# Nanobody design against a SnoaL-like domain-containing protein

The target is a SnoaL-like domain-containing protein from Bacteroidota.

Target sequence: MTTQQAIMTTQEVAARFNELAQQEKWFQIQEELFAGNVKSIDPVNSPYMGYAEGKEAVRQKGEEFVSRITDLHRAYTSEPIVTGNHFAVTRELEITVQPHGRIQMNEIMLYEVKDGQIISEQFFY

Starting nanobody, numbered sequentially along its chain: QLQLVESGGGLVQAGGSMRLSCAASRNISDLLLGWHRQAPGKQRELVAKIYSRYPDYADSVKGRFTISRDNTKNTVYLQMNSLKVEDTAVYYCAALDLEDIRKYWGQGTQVTVSS

Predicted structure:
């Protein structure tokens, strides 16, 4: 598709997400695909990250977490499963991160799409 | 595929200042950058790191050392003030590229602090 004005379907958003995620381009995903009012939802008692709302706050949440990483050992993200206005992936991440040390995070990442943009990301771990 | 070259080391008297530079062979804006040091007979230790605008420091250098970067010059800096003899070490520039899951090291530059 060559038109810049077309609203992407959920399947097209998931495909672009996957293209970027397989290259570990997580902030580019946010820049291209997140709605301005996006919500980023971690588990209630997460020791790692909390809730953020709005594209700028969600970016800062991610940057703050990355800033504590001292080593990256392994990363894997599945291809998405898409249905209705949602898609999901699994992610496996092994990092050394302050103050927790070497950890392995295995999570489901659930995305909701509206009007060709991601309006929420929710993490389960 | 990333080369890091340190410069700026040398001999300095205790209480003095020195600035280390690390030139990268490509754009550094998305890299997690850091300085490590290794004193004789000791293990390499993290001194400072920076990602985006978020610096962080080892307790032993807080208030004395400042990490910064110039993305237009692909260069990361370590400003070292109030130097102590125990800061004597080889200082290494490091970069973590989260997109290719690799950590890169420079060759190191000697810093010697004399009393």
């Amino acid at each position: 598709m060559t038109t810049q004005q077309a609203i992407m379907t959920t399947q097209e958003v998931a495909a672009r997400f996957n293209e970027l995620a397989q290259q570990e381009k997580w902030f580019q995903i946010q820049e291209e695909l997140f709605a301005g009012n996006v919500k980023s939802i971690d588990p209630v008692n997460s020791p790692y990250m909390g809730y953020a709302e709005g594209k700028e706050a969600v970016r800062q949440k991610g940057e703050e977490f990355v800033s504590r990483i001292t080593d990256l050992h392994r990363a894997y993200t599945s291809e998405p499963i898409v249905t209705g206005n949602h898609f999901a992936v699994t992610r496996e991440l092994e990092i050394t991160v302050q103050p927790h040390g070497r950890i392995q995070m295995n999570e489901i990442m659930l995305y909701e799409v509206k009007d060709g943009q991601i309006i929420s990301e929710q993490f389960f771990y | 595929q990333l080369q890091l070259v340190e410069s700026g080391g040398g001999l300095v008297q205790a209480g003095g200042s020195m600035r280390l530079s690390c030139a990268a062979s490509r754009n550094i804006s998305d890299l997690l950058l850091g300085w490590h040091r290794q004193a004789p007979g000791k293990q390499r230790e993290l001194v400072a790191k920076i990602y985006s605008r978020y610096p962080d420091y080892a307790d032993s250098v807080k208030g004395r050392f400042t990490i910064s970067r110039d993305n237009t010059k692909n260069t990361v800096y370590l400003q070292m003030n109030s130097l102590k003899v125990e800061d004597t070490a080889v200082y290494y520039c490091a970069a973590l590229d989260l997109e290719d899951i690799r950590k890169y090291w420079g060759q190191g530059t000697q810093v010697t602090v004399s009393s």

Both the structures and the effects on binding described here are computed predictions, not laboratory measurements.

## The CDR loops around target V66 and L72

Step 1 applies L32→I + I101→K + R102→A to the starting nanobody, and the modelled interaction gets much weaker. Originally, binder L32 in CDR1 rests on target V66 and I69, and binder I101 in CDR3 on target L72 and A75, while binder R102 has no steady partner. The variant cannot be placed reliably, so its contacts cannot single out a cause. The starting design remains the running best.

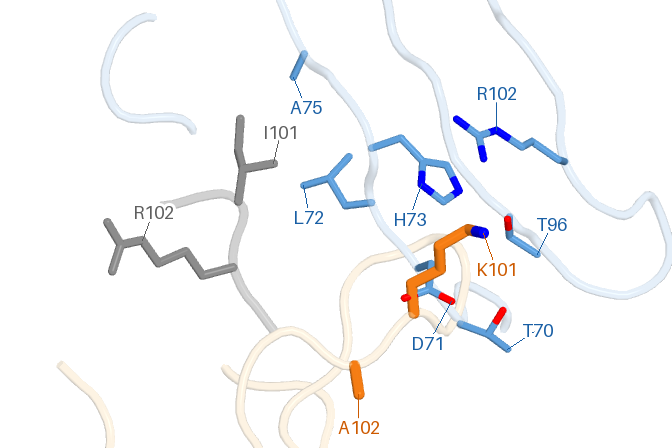
I101→K + R102→A overlaid on the earlier pose near target L72 and A75, with old side chains gray, new ones orange and target residues blue. Here and below, any dashes link polar atoms that lie close in one sampled model; some don't hold up in repeat predictions, and the text doesn't count them.

Step 2, S52→Y + Y54→T + E99→D, underperforms badly in silico and is dropped. Binder Y54 normally lies against target E63 and S67, binder S52 grazes target E63, and binder E99 touches target K25. No dependable pose emerges. The shorter threonine and aspartate may fail to reach their partners, or the new tyrosine may crowd the helix.

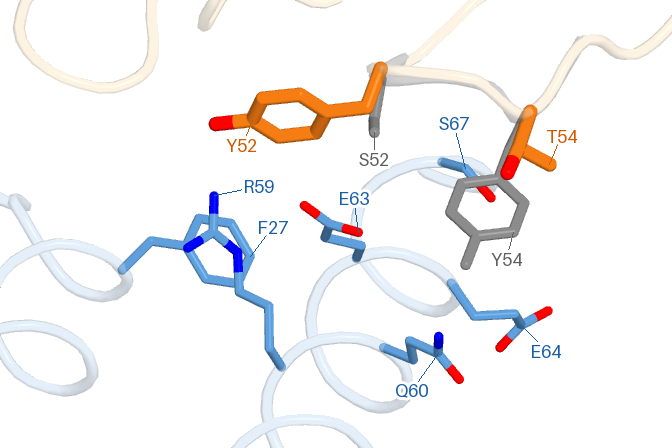
Y54→T + S52→Y overlaid on the earlier pose near target E63 and S67.

With L32→F + L96→H + L98→M in step 3, the modelled interaction becomes far weaker, and the leucines stay. Together they cover target V66, I69, D71 and L72, a largely nonpolar patch. The variant's placement is uncertain, but two rings and a flexible methionine plausibly fit that patch less well than branched aliphatic side chains.

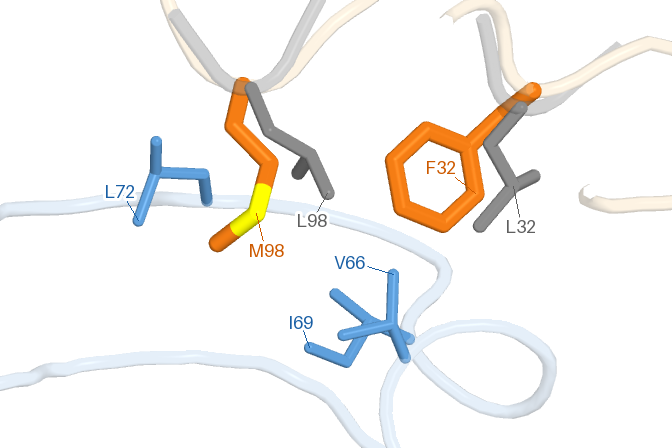
L98→M + L32→F beside target V66, I69 and L72.

Step 4 makes K49→H + S52→R + L98→N, which greatly underperforms in silico and is set aside. In the running best, binder K49 touches target T70 and hydrogen-bonds to target Q98 and the S67 backbone, while binder L98 covers target V66 and L72. The new contacts are unresolved, though a polar asparagine would be an unlikely match for those last two residues.

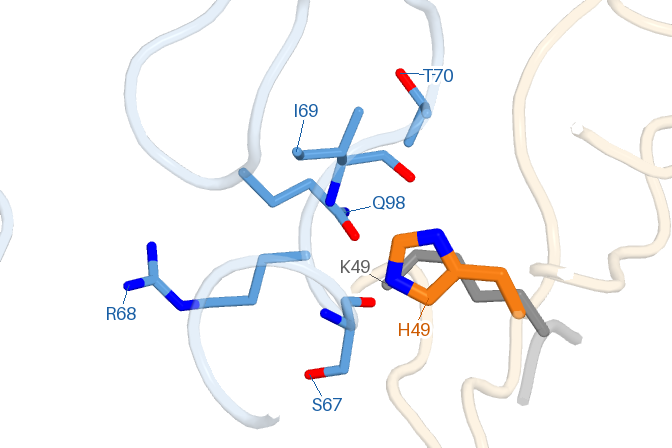
K49→H beside target S67, T70 and Q98.

In step 5, L32→V + S52→R + K103→H sharply weakens the modelled interaction and is discarded. Binder K103 ordinarily forms a salt bridge with target D71 and a hydrogen bond to the target T70 backbone. Histidine is shorter and mostly neutral, so it probably gives up the charge pairing, but there is no trustworthy pose to confirm this.

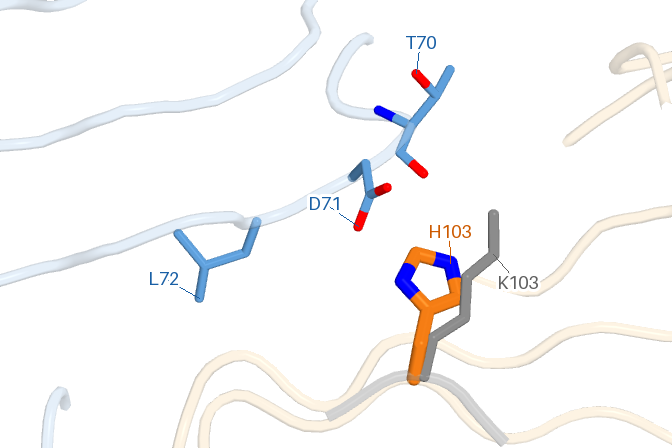
K103→H beside target T70, D71 and L72.

Step 6 pairs L96→G + E99→Y and heavily underperforms the running best in silico, so neither change is kept. Glycine removes the side chain that lies on target D71 and L72, and tyrosine removes a negative charge beside target K25. Either loss, or a more flexible CDR3, could explain why the variant finds no convincing position.

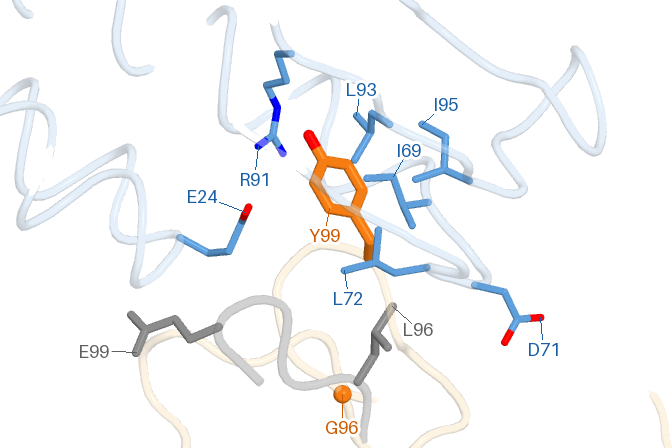
E99→Y + L96→G overlaid on the earlier pose near target E24, D71 and L72.

After Y51→E + S52→D + R53→S in step 7, the modelled interaction is much weaker, and the running best stands. Binder Y51 spans target F27, E63, V66 and S67, whereas binder S52 and R53 only brush the surface. The variant has no reliable placement. Trading a broad ring and a positive charge for two acids seems a poor match for a helix carrying target E63 and E64.

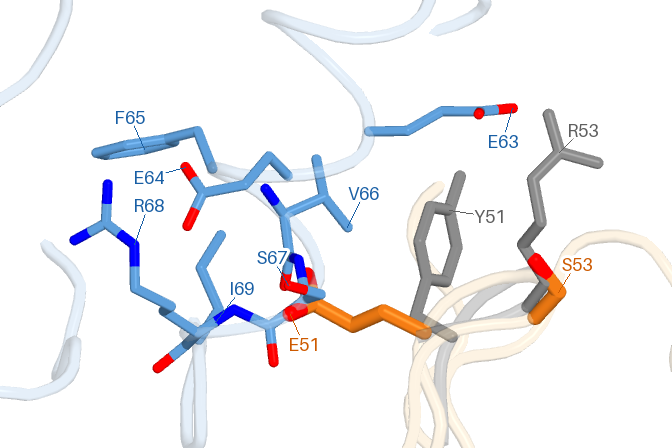
Y51→E + R53→S overlaid on the earlier pose near target E63, V66 and S67.

Step 8, Y54→K + L96→R, underperforms by a wide margin in silico and is not retained. Long, positive side chains replace the ring on target E63 and S67 and the leucine on target D71 and L72. No credible pose results, which suggests that a nearby acid is not enough to make a basic residue fit.

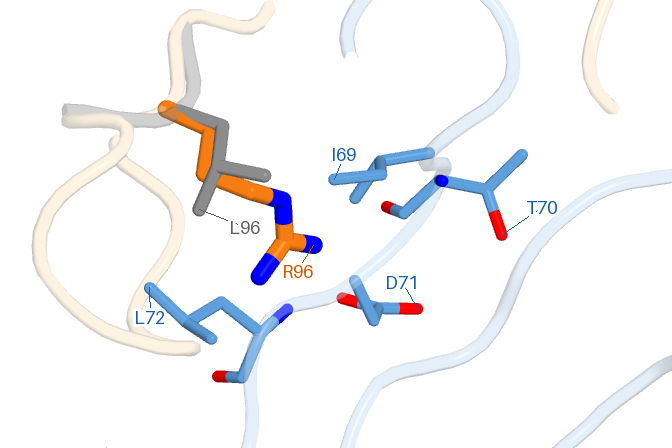
L96→R overlaid on the earlier pose near target D71 and L72.

## Target E24 and the neighboring nonpolar patch

Step 9 combines L32→I + E99→Q + I101→K, and the modelled interaction gets much stronger, making this the running best. Binder I32 keeps the contacts with target V66 and I69, binder Q99 meets target E24 instead of K25, and binder L98 gains target I69. Binder K101 still lies along target L72, but adds packing and a salt bridge with target E24 and a hydrogen bond to the target A75 backbone.

Lysine may suit this site because it offers both a nonpolar stem and a charged tip. Step 1 shares two of these changes, however, so the gap between the two outcomes lies in keeping binder R102, introducing Q99, or both.

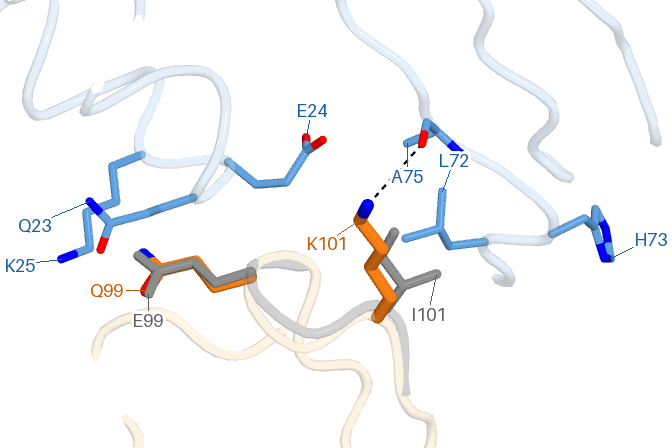
I101→K + E99→Q beside target E24, K25, L72 and A75.

In step 10, I32→F + L96→V greatly underperforms in silico and is dropped. Binder I32 sits on target V66 and I69 and binder L96 on target D71, while the variant cannot be positioned with confidence. Phenylalanine at 32 may be too bulky, here and in step 3, although both steps also alter position 96.

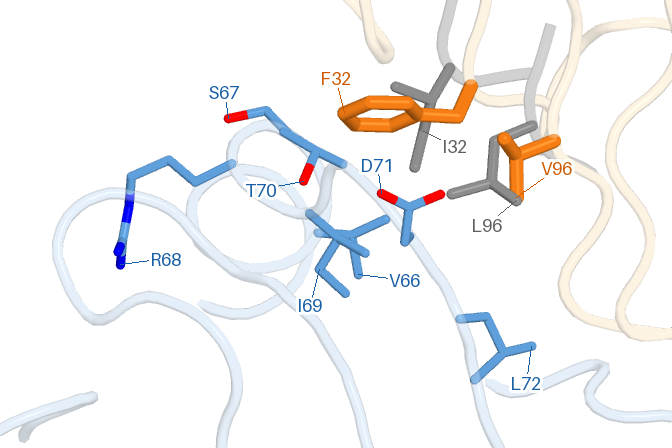
I32→F + L96→V beside target V66, I69 and D71.

Step 11 introduces S52→K + L98→V, and the modelled interaction gets weaker, leaving the running best in place. Where binder L98 covers target V66, I69 and L72, the shorter valine only skims target E24 and L72. Binder K52 comes close to the likewise positive target R59, and binder K101 trades its hydrogen bond to target A75 for packing. The lost nonpolar coverage is a plausible cause, though it is not tested separately.

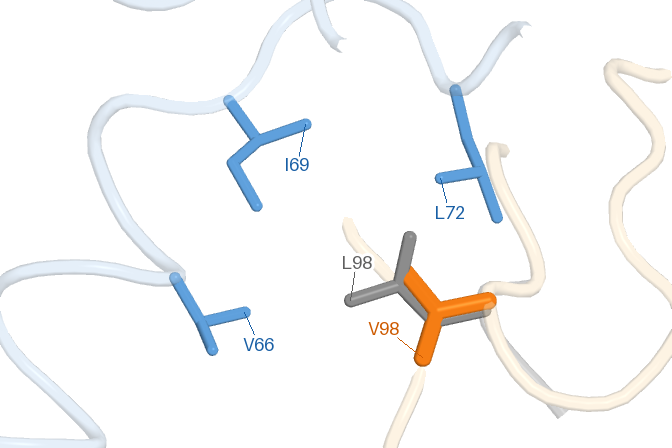
L98→V beside target V66, I69 and L72.

For I32→Q + S52→R + L96→I in step 12, the modelled interaction is far weaker, and nothing carries forward. Binder Q32 hydrogen-bonds to the backbone of target V66 and I69. Binder R52 forms a salt bridge with target E63 but also approaches target R59. Binder I96 touches target T70 and D71, and binder L98 loses target I69. The new polar bonds may not repay the cost of stripping water from glutamine in a nonpolar site.

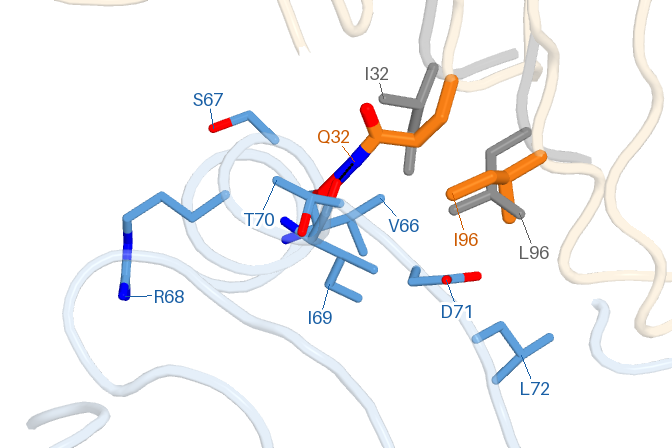
I32→Q + L96→I beside target V66, I69, T70 and D71.

## Around the target strand from T70 to L72

Step 13, K49→L + R53→K, outperforms in silico and becomes the running best. Binder L49 gives up the lysine's hydrogen bonds but stays against target R68 and T70, and binder framework residue L46 now reaches target T70 and Q98. Binder K53 loses the arginine's contact with target Q60, which binder Y54 picks up while leaving target S67. Binder L98 slips off target V66 and I69. Nonpolar packing around target T70 may be worth more than the lost hydrogen bonds, but the two changes cannot be credited separately.

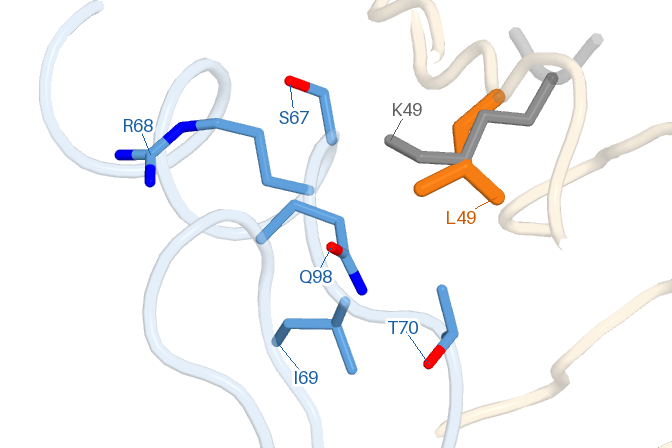
K49→L beside target R68, T70 and Q98.

With L98→Y + Q99→F, step 14 makes the modelled interaction much weaker and is set aside. Binder Y98 retains target L72, adds target E24 and hydrogen-bonds to target R91, while binder position 99 shifts from target E24 to Q23. These contacts do not explain the decline. Two large rings may simply be hard for this loop to accommodate.

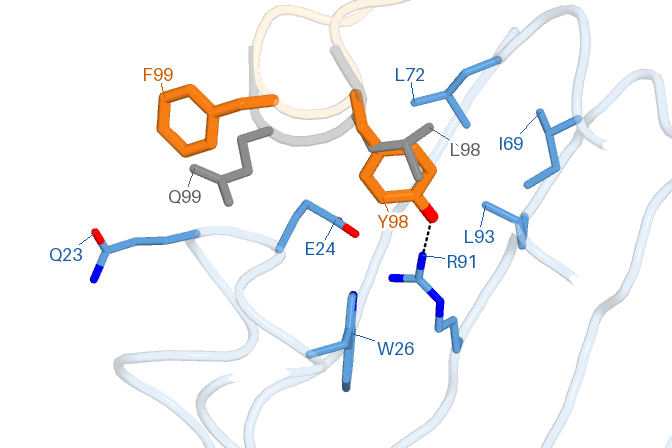
L98→Y + Q99→F beside target Q23, E24, L72 and R91.

Step 15 tests S52→G + Y54→F + L96→F, which underperforms severely in silico and is not kept. Binder F54 preserves the tyrosine's contacts with target Q60, E63 and E64, and binder G52 has no steady partner. Binder F96 extends the leucine's reach from target I69 and D71 to include T70 and L72. Meanwhile, binder L46 leaves target T70, and binder K101 loses its packing against target E24. The larger ring may displace its neighbors, or glycine may loosen CDR2.

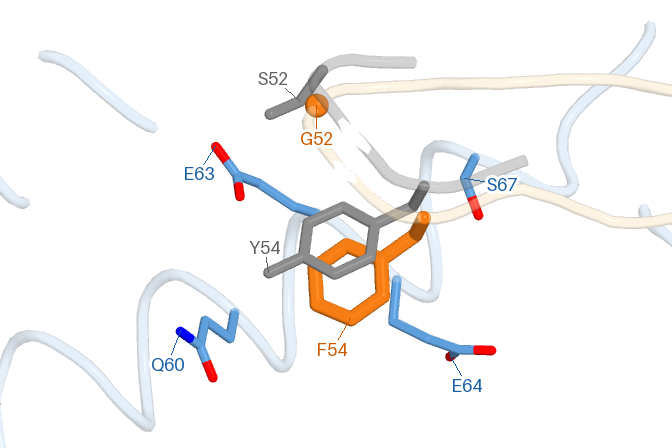
Y54→F + S52→G beside target Q60, E63 and E64.

## The helix face and the charged rim

In step 16, I32→L + Y51→R + S52→D leaves the modelled interaction far weaker, so the running best holds. Leucine returns to the site facing target V66 and I69, aspartate goes next to target E63, and arginine replaces the ring covering target F27, E63, V66 and S67. The resulting pose is uncertain. As in step 7, lost aromatic packing and repulsion between acids are both possible causes.

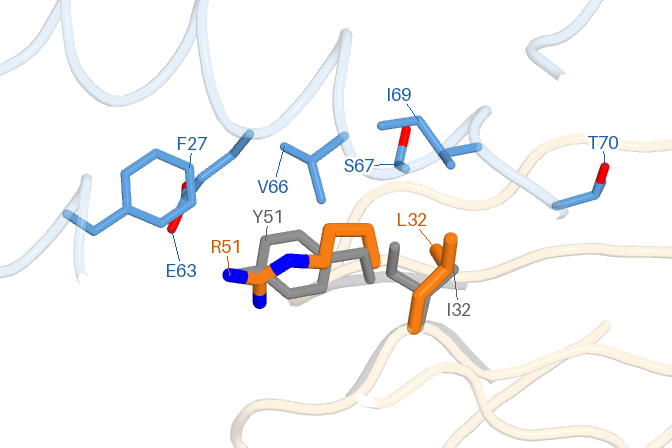
Y51→R + I32→L overlaid on the earlier pose near target F27, E63, V66 and I69.

Step 17, Y51→H + K103→H, greatly underperforms in silico and is discarded. Binder H51 still meets target F27, V66 and S67 but no longer E63. Binder H103 keeps the hydrogen bond to the target T70 backbone, while the salt bridge with target D71 becomes a hydrogen bond. Much of the contact pattern survives, which suggests that tyrosine's reach, lysine's charge or both matter.

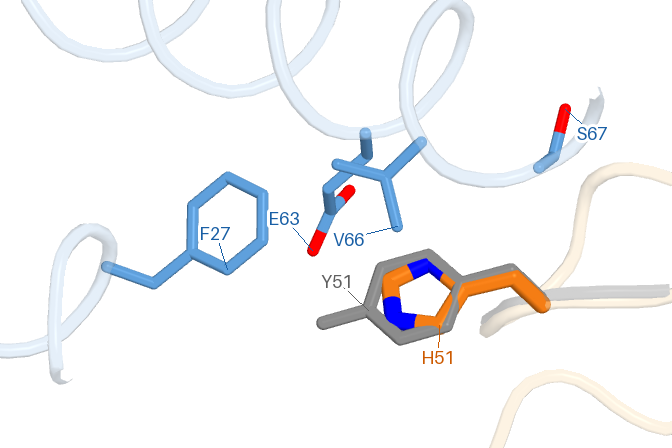
Y51→H beside target F27, E63, V66 and S67.

Step 18 brings S52→K + D56→S + Q99→E, and the modelled interaction gets stronger, so all three changes enter the running best. The restored binder E99 forms a salt bridge with target K25. Binder S56 gives up the aspartate's contact with target R68 and only grazes target S67, and binder K52 sits near the like charge of target R59.

Nearby, binder Y54 leaves target Q60, regains target S67 and hydrogen-bonds to target E63. Binder L98 recovers target V66, while binder I32 loses target I69. The new charge pair and the adjusted fit on the helix may account for the gain. Since K52 is tolerated here, L98→V looks the likelier cause of the decline in step 11.

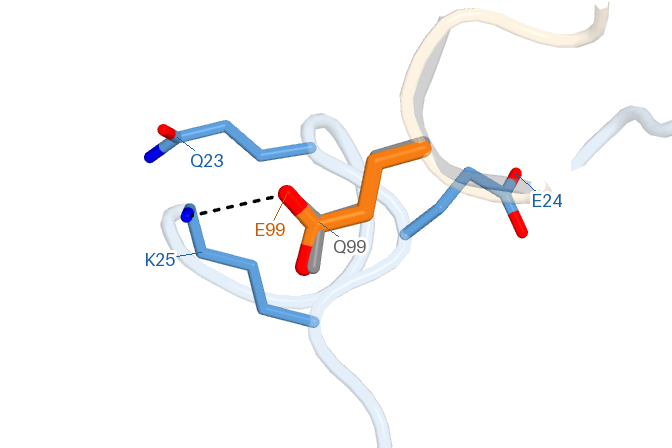
Q99→E beside target Q23, E24 and K25.

Step 19 makes Y54→A + L98→S + K103→Q, which heavily underperforms in silico and is dropped. It removes the ring on target E63, E64 and S67, the leucine on target V66 and L72, and the charge paired with target D71. No reliable pose remains, and the three losses cannot be weighed individually.

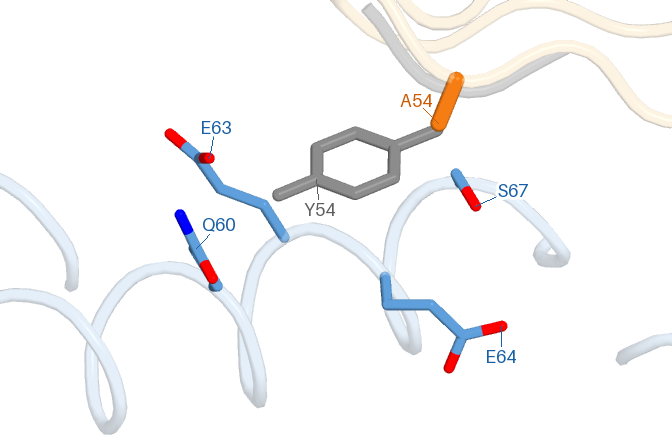
Y54→A overlaid on the earlier pose near target E63, E64 and S67.

## The whole interface

The overall best is the design from step 18. It far outperforms the start in silico, and its interface is predicted with confidence. Its net changes are L32→I + K49→L + S52→K + R53→K + D56→S + I101→K.

Final nanobody: QLQLVESGGGLVQAGGSMRLSCAASRNISDLILGWHRQAPGKQRELVALIYKKYPSYADSVKGRFTISRDNTKNTVYLQMNSLKVEDTAVYYCAALDLEDKRKYWGQGTQVTVSS

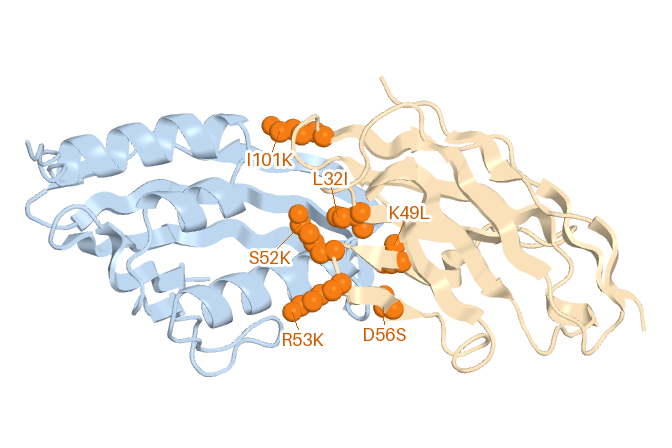
The final complex, with the target pale blue, the binder pale orange and side chains that differ from the start as orange spheres.

The predictions favor an aliphatic center, with binder I32, L96 and L98 over target V66, I69, D71 and L72, and binder L46 and L49 around target T70. On the helix they favor tyrosines: binder Y51 spans target F27, E63, V66 and S67, and binder Y54 adds packing and a hydrogen bond to target E63.

At the rim they favor complementary charges, pairing binder K103 with target D71 and binder E99 with target K25. Binder K101 lies against target E24 and L72, though its earlier salt bridge is absent from the final model. Binder R102 may be worth preserving despite having no steady contact.

The predictions disfavor variants that put rings, polar groups or much smaller side chains at binder positions 32, 96 and 98, replace either interface tyrosine, or remove the charge at 103. Extra hydrogen bonds do not by themselves ensure stronger predicted binding. Because every step combines changes, these preferences are inferences from groups of substitutions.